# Variants of a minibinder against a viral baseplate hub subunit

Target, a viral baseplate hub subunit: MMESLFSECVNAGAPFSKLPIGVVEEVFIRMRMISIGELMKIRYKCNNQIEEMIDLGDGQEKHQMVPCEQELTLPIPLNNVKCIAQDGFQETFDLPGGYHLKMRQPSFSDATALSDAASVEMMLATFIDCLYDDDGQVWKVENPEEIGITPEEATERRRVKEAFVEWVKDNIESDVIDSITKNFFHKIPRIHYKSSIKCPKCGKEHKIEFNSINEIFI

Starting binder: MSEKKKKAIKLIKEIDEVFEKIINNDGDDLLELIQELLDLILEFPERFSFYDRMKDFLEGKIN

Predicted starting complex, target first:
Amino acid sequence: MMESLFSECVNAGAPFSKLPIGVVEEVFIRMRMISIGELMKIRYKCNNQIEEMIDLGDGQEKHQMVPCEQELTLPIPLNNVKCIAQDGFQETFDLPGGYHLKMRQPSFSDATALSDAASVEMMLATFIDCLYDDDGQVWKVENPEEIGITPEEATERRRVKEAFVEWVKDNIESDVIDSITKNFFHKIPRIHYKSSIKCPKCGKEHKIEFNSINEIFI
Amino acid sequence: MSEKKKKAIKLIKEIDEVFEKIINNDGDDLLELIQELLDLILEFPERFSFYDRMKDFLEGKIN
Repeated sequence: MMESLFSECVNAGAPFSKLPIGVVEEVFIRMRMISIGELMKIRYKCNNQIEEMIDLGDGQEKHQMVPCEQELTLPIPLNNVKCIAQDGFQETFDLPGGYHLKMRQPSFSDATALSDAASVEMMLATFIDCLYDDDGQVWKVENPEEIGITPEEATERRRVKEAFVEWVKDNIESDVIDSITKNFFHKIPRIHYKSSIKCPKCGKEHKIEFNSINEIFI
Repeated sequence: MSEKKKKAIKLIKEIDEVFEKIINNDGDDLLELIQELLDLILEFPERFSFYDRMKDFLEGKIN
């Protein structure tokens, strides 16, 4: 298990901080299994409203709606928590003139660049892997704030990224930006798990769906 | 440079360093290194939420 997990990371040829977020989340899950085993249990309270009779004394009773609050335990088999792409996830976008834009999934290393983004074009340029044409010519866009590069490399990467931002302003129409937003940014692969549990006290069925590790490991 | 950015840079360096130790480890302290990596990932300032901010920016919800 551990060898397979690390082989995938090493074979990607990139530092951990450059892995796509969904890959990091799955790595987190697999490492968590080493710590706590394959079955995780989450505890929460049933949020249903139920009728209870309240004794007021003197033989009087009142019926009112109160929270169920039954403690529920949801078992999560961690082997079933997987990084998945949503239907229609798209990383490559066709542009006029035989150009193609390839997107790069967000990683930890992008967090430093996002704090400086002032425009949609700069935000888009942050997550571009490359532009290429039908002849196979490739224009790479790389993070000028990548840790460990020389100041000279950072300066050149900044120049290229700024040039690409200007190119986007002149060459990418709003319908292409909308398509990238819809089919790339809104559909980036993340870990996913869904299940249901029936409250033993009131019978309400609770459907639970997790779409990030933040929702599981609060 | 903001304090959030400085903290993020420090955490990124620590995550990469710990991961490098894990992949080069002969097994003596591997479980301890794994726990350290998990702790660092959870300490990341927004715990993977920066892509949600990215989506909000692209939708015009923040500038």

All structures and binding effects described here are computed, not measured.

## Candidate 1: L30→F

The mutation L30→F enlarges a residue in the binder's helix 2 that has no consistent contact with the target. With it in place, the target is predicted to be engaged about as well as by the starting binder, which remains the parent.

F30 finds no lasting partner either, which probably explains why the ring adds little. Elsewhere, binder K61 comes to rest against target V120.

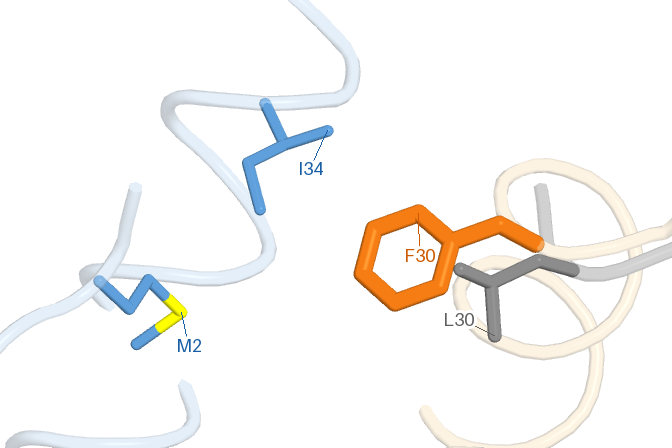
L30→F near target M2 and I34, with the old side chain in gray, the new one in orange and target residues in blue. These views use one predicted model apiece and draw its polar contacts as dashes; the text counts only contacts that most of the models share.

## Candidate 2: D16→E and L37→N

Binder D16, in helix 1, hydrogen-bonds to target S17 and to the backbone of target F16 and S17. Binder L37, in helix 2, lies against target F16 and M31. The variant assessed here combines D16→E with L37→N, and its predicted binding is weaker than the parent's. Neither mutation is kept.

The complex cannot be modelled reliably, so the new contacts are unknown. Glutamate may overshoot the hydrogen-bonding site, and asparagine may be too polar for its hydrophobic neighbours, but the two effects cannot be separated.

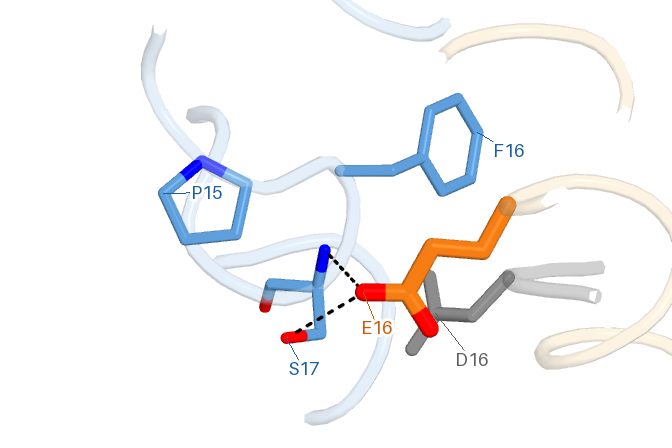
D16→E beside target P15, F16 and S17.

## Candidate 3: D16→T

Here D16→T alone replaces the aspartate that bonds to target F16 and S17. This is expected to leave the binder less able to bind the target, and the parent stands.

Again, the binder's placement is too uncertain to read contacts from. Threonine is branched and uncharged, and plausibly cannot reproduce the hydrogen bonds that a carboxylate accepts.

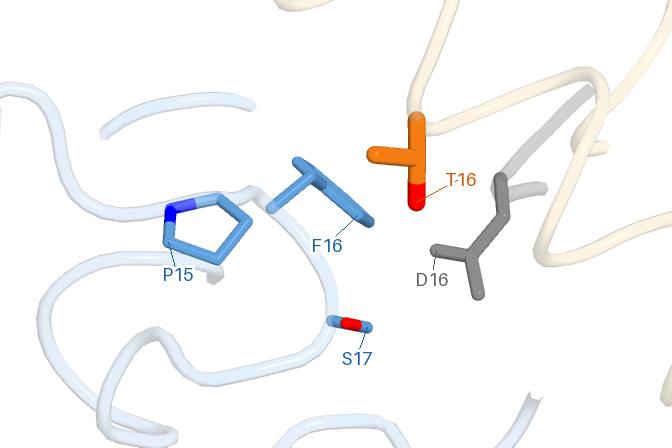
D16→T with target P15, F16 and S17.

## Candidate 4: P45→E

The mutation P45→E replaces a helix 2 proline that makes no stable contact with the target. With it in place, the target is predicted to be engaged better than by the parent, and this candidate becomes the new parent.

E45 lies against target F108 and I213, although it also approaches the like-charged target E25. Binder R53 gains a hydrogen bond to the backbone of target L114, while binder F48 leaves target I21, F108 and I213. The benefit may come from glutamate's reach, from releasing proline's constraint on the backbone, or from both.

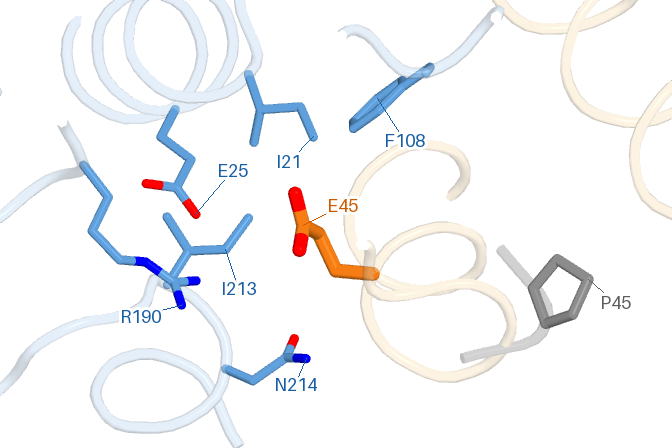
P45→E, with the old binder laid onto the new pose, among target I21, E25, F108, R190, I213 and N214.

## Candidate 5: K5→E

Binder K5, in helix 1, forms salt bridges with target D116 and E145. It is the charge reversal K5→E that is assessed here, and its computed binding is weaker than the parent's. K5 stays.

E5 touches target T112 but sits close to both of lysine's former acidic partners. Exchanging attraction for repulsion is the likely cost in this parent.

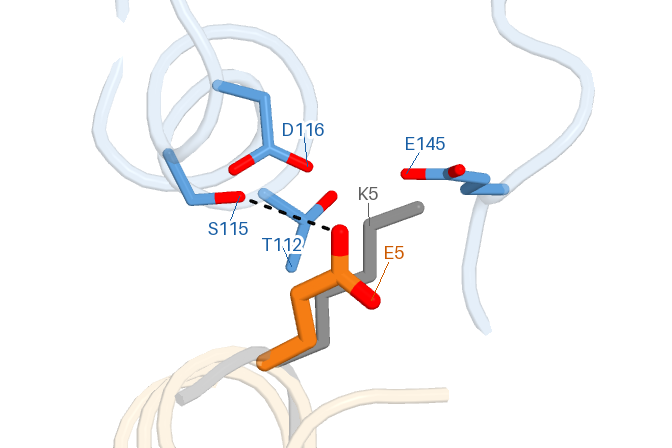
K5→E near target T112, S115, D116 and E145.

## Candidate 6: K5→N

The mutation K5→N puts a neutral amide in place of the same lysine that pairs with target D116 and E145. The binder is expected to remain about as able to bind the target, so the parent is unchanged.

N5 rests on target T112 and hydrogen-bonds to target S115. The salt bridges thus appear replaceable, perhaps because the new bond compensates without introducing a repelling charge.

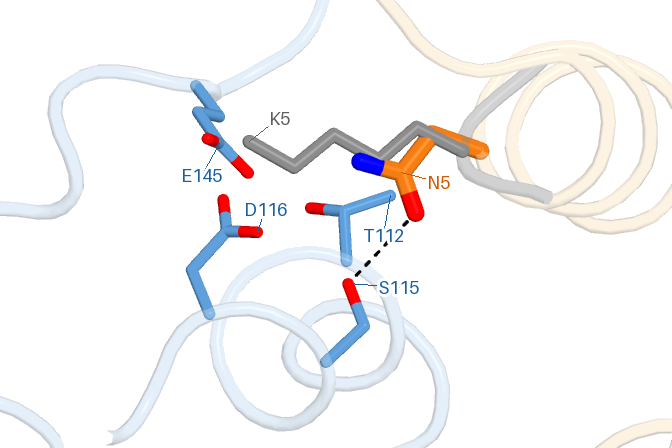
K5→N near target T112, S115, D116 and E145.

## Candidate 7: L37→F and F57→I

In the parent, L37 of helix 2 touches target M31, and F57 of helix 3 covers target S119, V120 and M123. With L37→F and F57→I in place, the target is predicted to be engaged far better. Both mutations pass into the new parent.

F37 reaches target F16 as well as M31, and I57 sits against target A117, S119 and M123. Binder I22 also meets target M31, and binder R53 bonds to the backbone of target A117. The ring may fill spare hydrophobic space, and the smaller isoleucine may let helix 3 settle, but neither mutation can be credited separately.

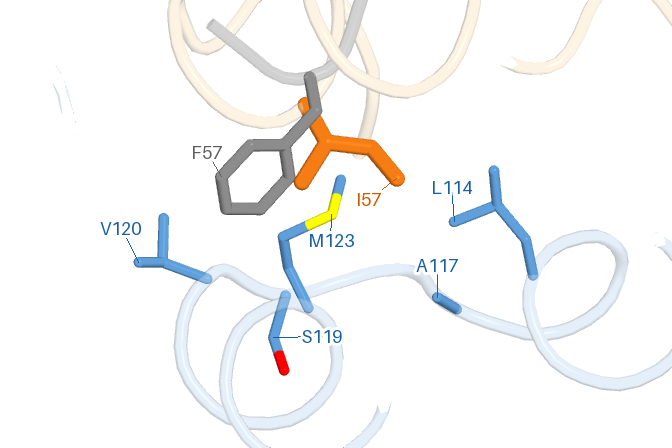
F57→I among target L114, A117, S119, V120 and M123.

## Candidate 8: L30→V

Binder L30 still has no persistent partner on the target. The variant assessed here shortens it with L30→V, and its modelled binding is on par with the parent's. L30 is retained.

V30 makes no regular contact either, while binder I57 picks up target V120. Since larger and smaller hydrophobic residues fare alike, position 30 seems to contribute little to the interface.

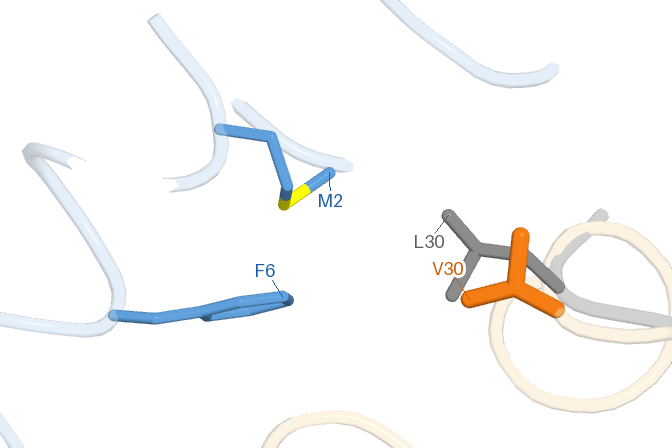
L30→V with target M2 and F6.

## Candidate 9: K55→Y

The mutation K55→Y replaces a helix 3 lysine that has no sustained target contact in this parent. It is expected to leave the binder better able to bind the target, and it is carried forward.

Y55 lies against target F185 and H186 and hydrogen-bonds to the backbone of F185. Binder Y51 gains target P106, and binder I57 shifts from target A117 to A118 and V120. Tyrosine probably suits this spot because it offers both a ring for aromatic neighbours and a hydroxyl for the backbone.

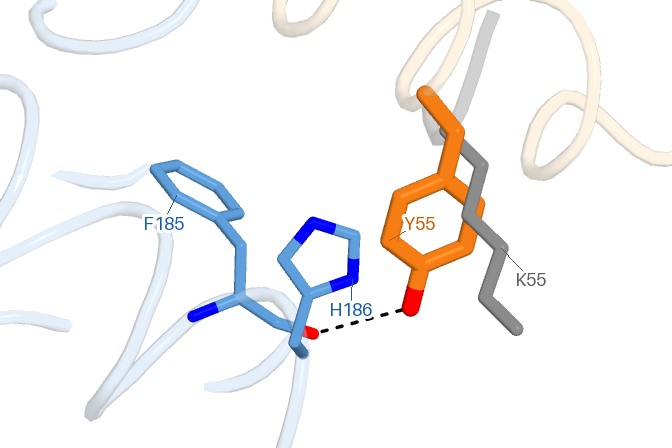
K55→Y beside target F185 and H186.

## Candidate 10: L38→W

Binder L38, in helix 2, nestles against F28, M31 and R32 on a target helix. With L38→W in place, the target is predicted to be engaged far worse than by the parent, and the mutation is dropped.

W38 keeps target F28 and R32 but loses M31, and binder Y55 no longer leans on target F185. The indole is probably too bulky for a site that fits leucine, and may disturb the seating of the whole binder.

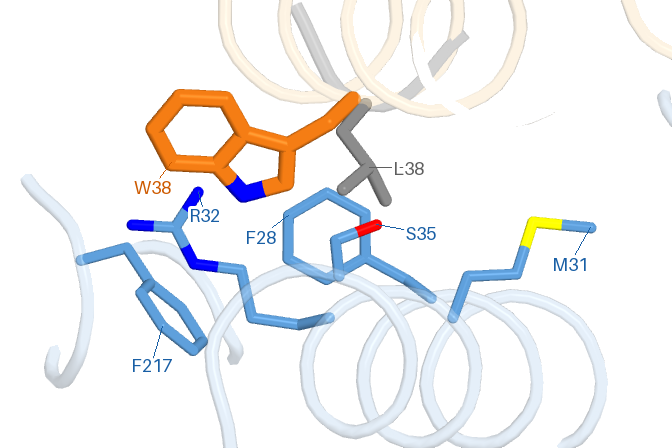
L38→W among target F28, M31, R32, S35 and F217.

## Candidate 11: F44→M

Binder F44, in helix 2, contacts target F108 and A111. It is the F44→M variant that is assessed here, and its predicted binding is weaker than the parent's. F44 stays.

M44 holds only target F108. Binder I12 gains target F108 and S109, but packing is lost between binder F19 and target M31, and between binder F50 and target P106. A flexible methionine likely covers this patch less fully than a flat ring does.

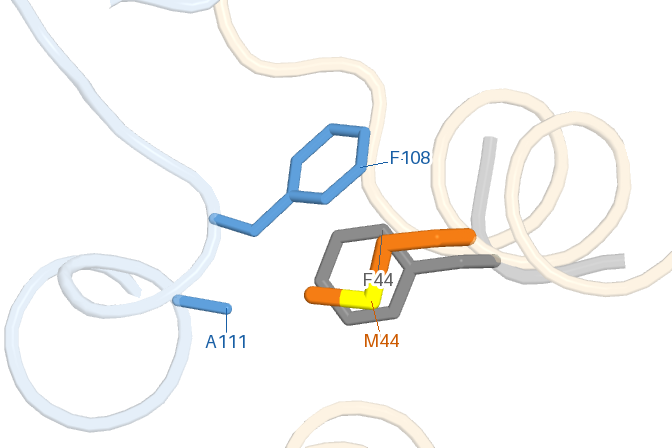
F44→M beside target F108 and A111.

## Candidate 12: L58→Y

The mutation L58→Y alters a helix 3 leucine seated against target M123, T181 and F185. It is expected to leave the binder far less able to bind the target, and it is not kept.

Y58 gives up those contacts and only grazes target H186. Binder Y55 also loses its hydrogen bond to the target backbone. The site apparently cannot accommodate a longer, rigid side chain with a polar tip.

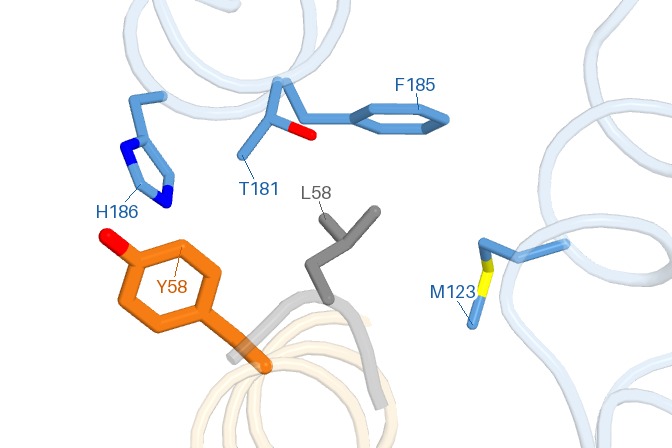
L58→Y with target M123, T181, F185 and H186.

## Candidate 13: K5→E

In the current parent, K5 touches target T112 and forms a salt bridge with target E145. With K5→E in place, the target is predicted to be engaged about as well as by this parent, which is retained.

E5 contacts target T112 and hydrogen-bonds to target S115. It remains near target D116 but, unlike in candidate 5, is not close to E145. Less repulsion and an added bond may explain why the same mutation is tolerated here.

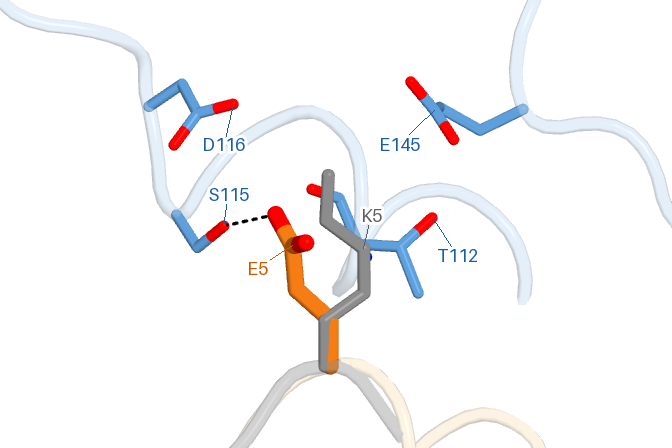
K5→E among target T112, S115, D116 and E145.

## Candidate 14: N63→S

Binder N63, in the loop that ends the chain, only brushes target A118. The variant assessed here is N63→S, and its computed binding is on par with the parent's. N63 stays.

S63 makes the same glancing contact, so exchanging these polar residues probably changes little for the target.

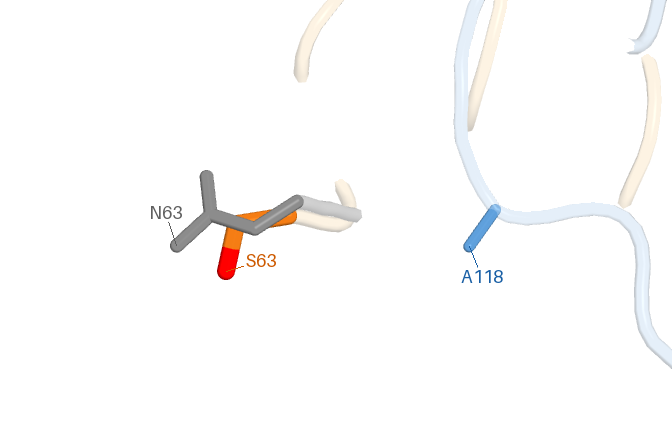
N63→S near target A118.

## Candidate 15: M54→F

The mutation M54→F replaces a helix 3 methionine tucked against target M123, F127 and F185. It is expected to leave the binder less able to bind the target, and the parent stands.

F54 keeps those partners and adds target I188. However, binder Y55 loses both its packing and its hydrogen bond with target F185, and binder I57 leaves target A118. The stiffer ring seems to fit at its neighbours' expense.

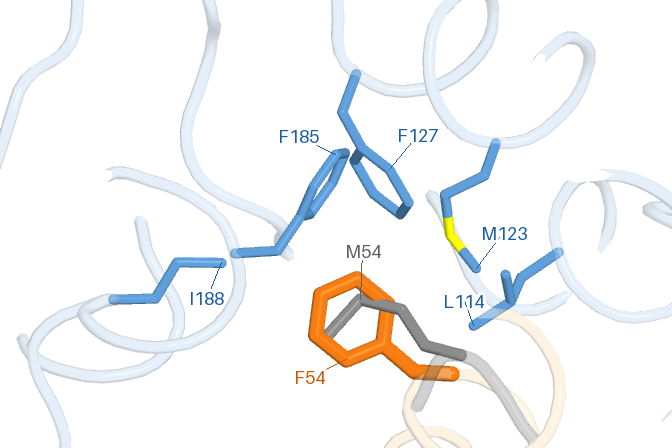
M54→F among target L114, M123, F127, F185 and I188.

## Candidate 16: E45→P

Binder E45 now lies against target F108, I213 and N214 and hydrogen-bonds to N214. With E45→P restoring the starting residue, the target is predicted to be engaged far worse than by the parent. E45 is kept.

P45 has no lasting target contact. Although some contacts form elsewhere, binder I9, I15 and L42 lose target T112, F108 and F217, respectively. Together with candidate 4, this suggests that position 45 affects how both helices 1 and 2 sit on the target.

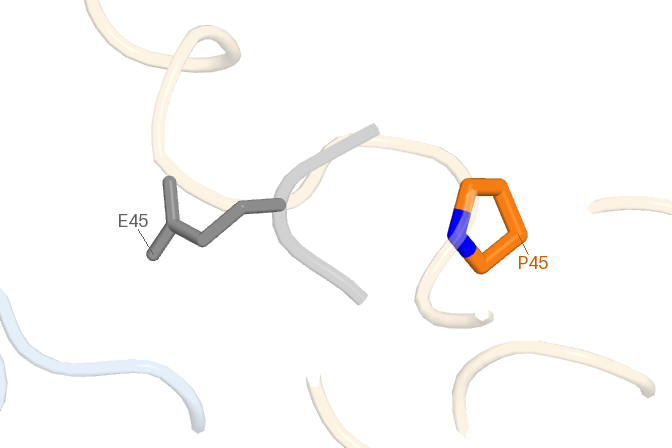
E45→P, with the old binder laid onto the new pose and no target residue close enough to be drawn.

## The best design and what the predictions favor

Candidate 9 is the best design overall. It carries L37→F, P45→E, K55→Y and F57→I, has a confidently modelled interface, and is predicted to bind far better than the starting binder.

Final binder: MSEKKKKAIKLIKEIDEVFEKIINNDGDDLLELIQEFLDLILEFEERFSFYDRMYDILEGKIN

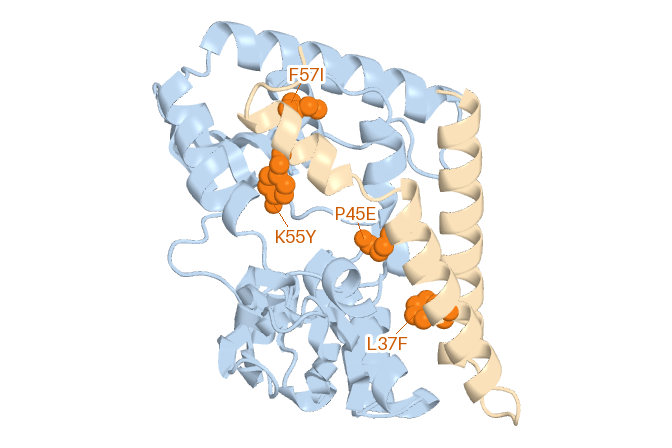
The final complex, with the target in pale blue, the binder in pale orange and side chains that differ from the start as orange spheres.

The predictions favor a broad hydrophobic face spread over three helices. Binder I15, F19, F37, L38, I41 and F44 cover the target surface around F16, F28, M31 and F108. In helix 3, F50, M54, I57 and L58 cover the patch around target M123, F127 and F185. Shape appears to matter: leucine is preferred at 38 and 58, methionine at 54 and phenylalanine at 44, while F37 and I57 are supported only as a pair.

They also favor well-placed hydrogen bonds: aspartate at 16 for the target backbone at F16 and S17, glutamate at 45 for target N214, and tyrosine at 55 for the backbone of target F185. Binder positions 30 and 63 tolerate the mutations tried. Position 5 accepts lysine or asparagine, whereas the cost of glutamate there depends on the parent.

The predictions argue against threonine at 16, proline at 45, methionine at 44, and bulky aromatic rings at 38, 54 and 58, even where a ring gains a contact of its own.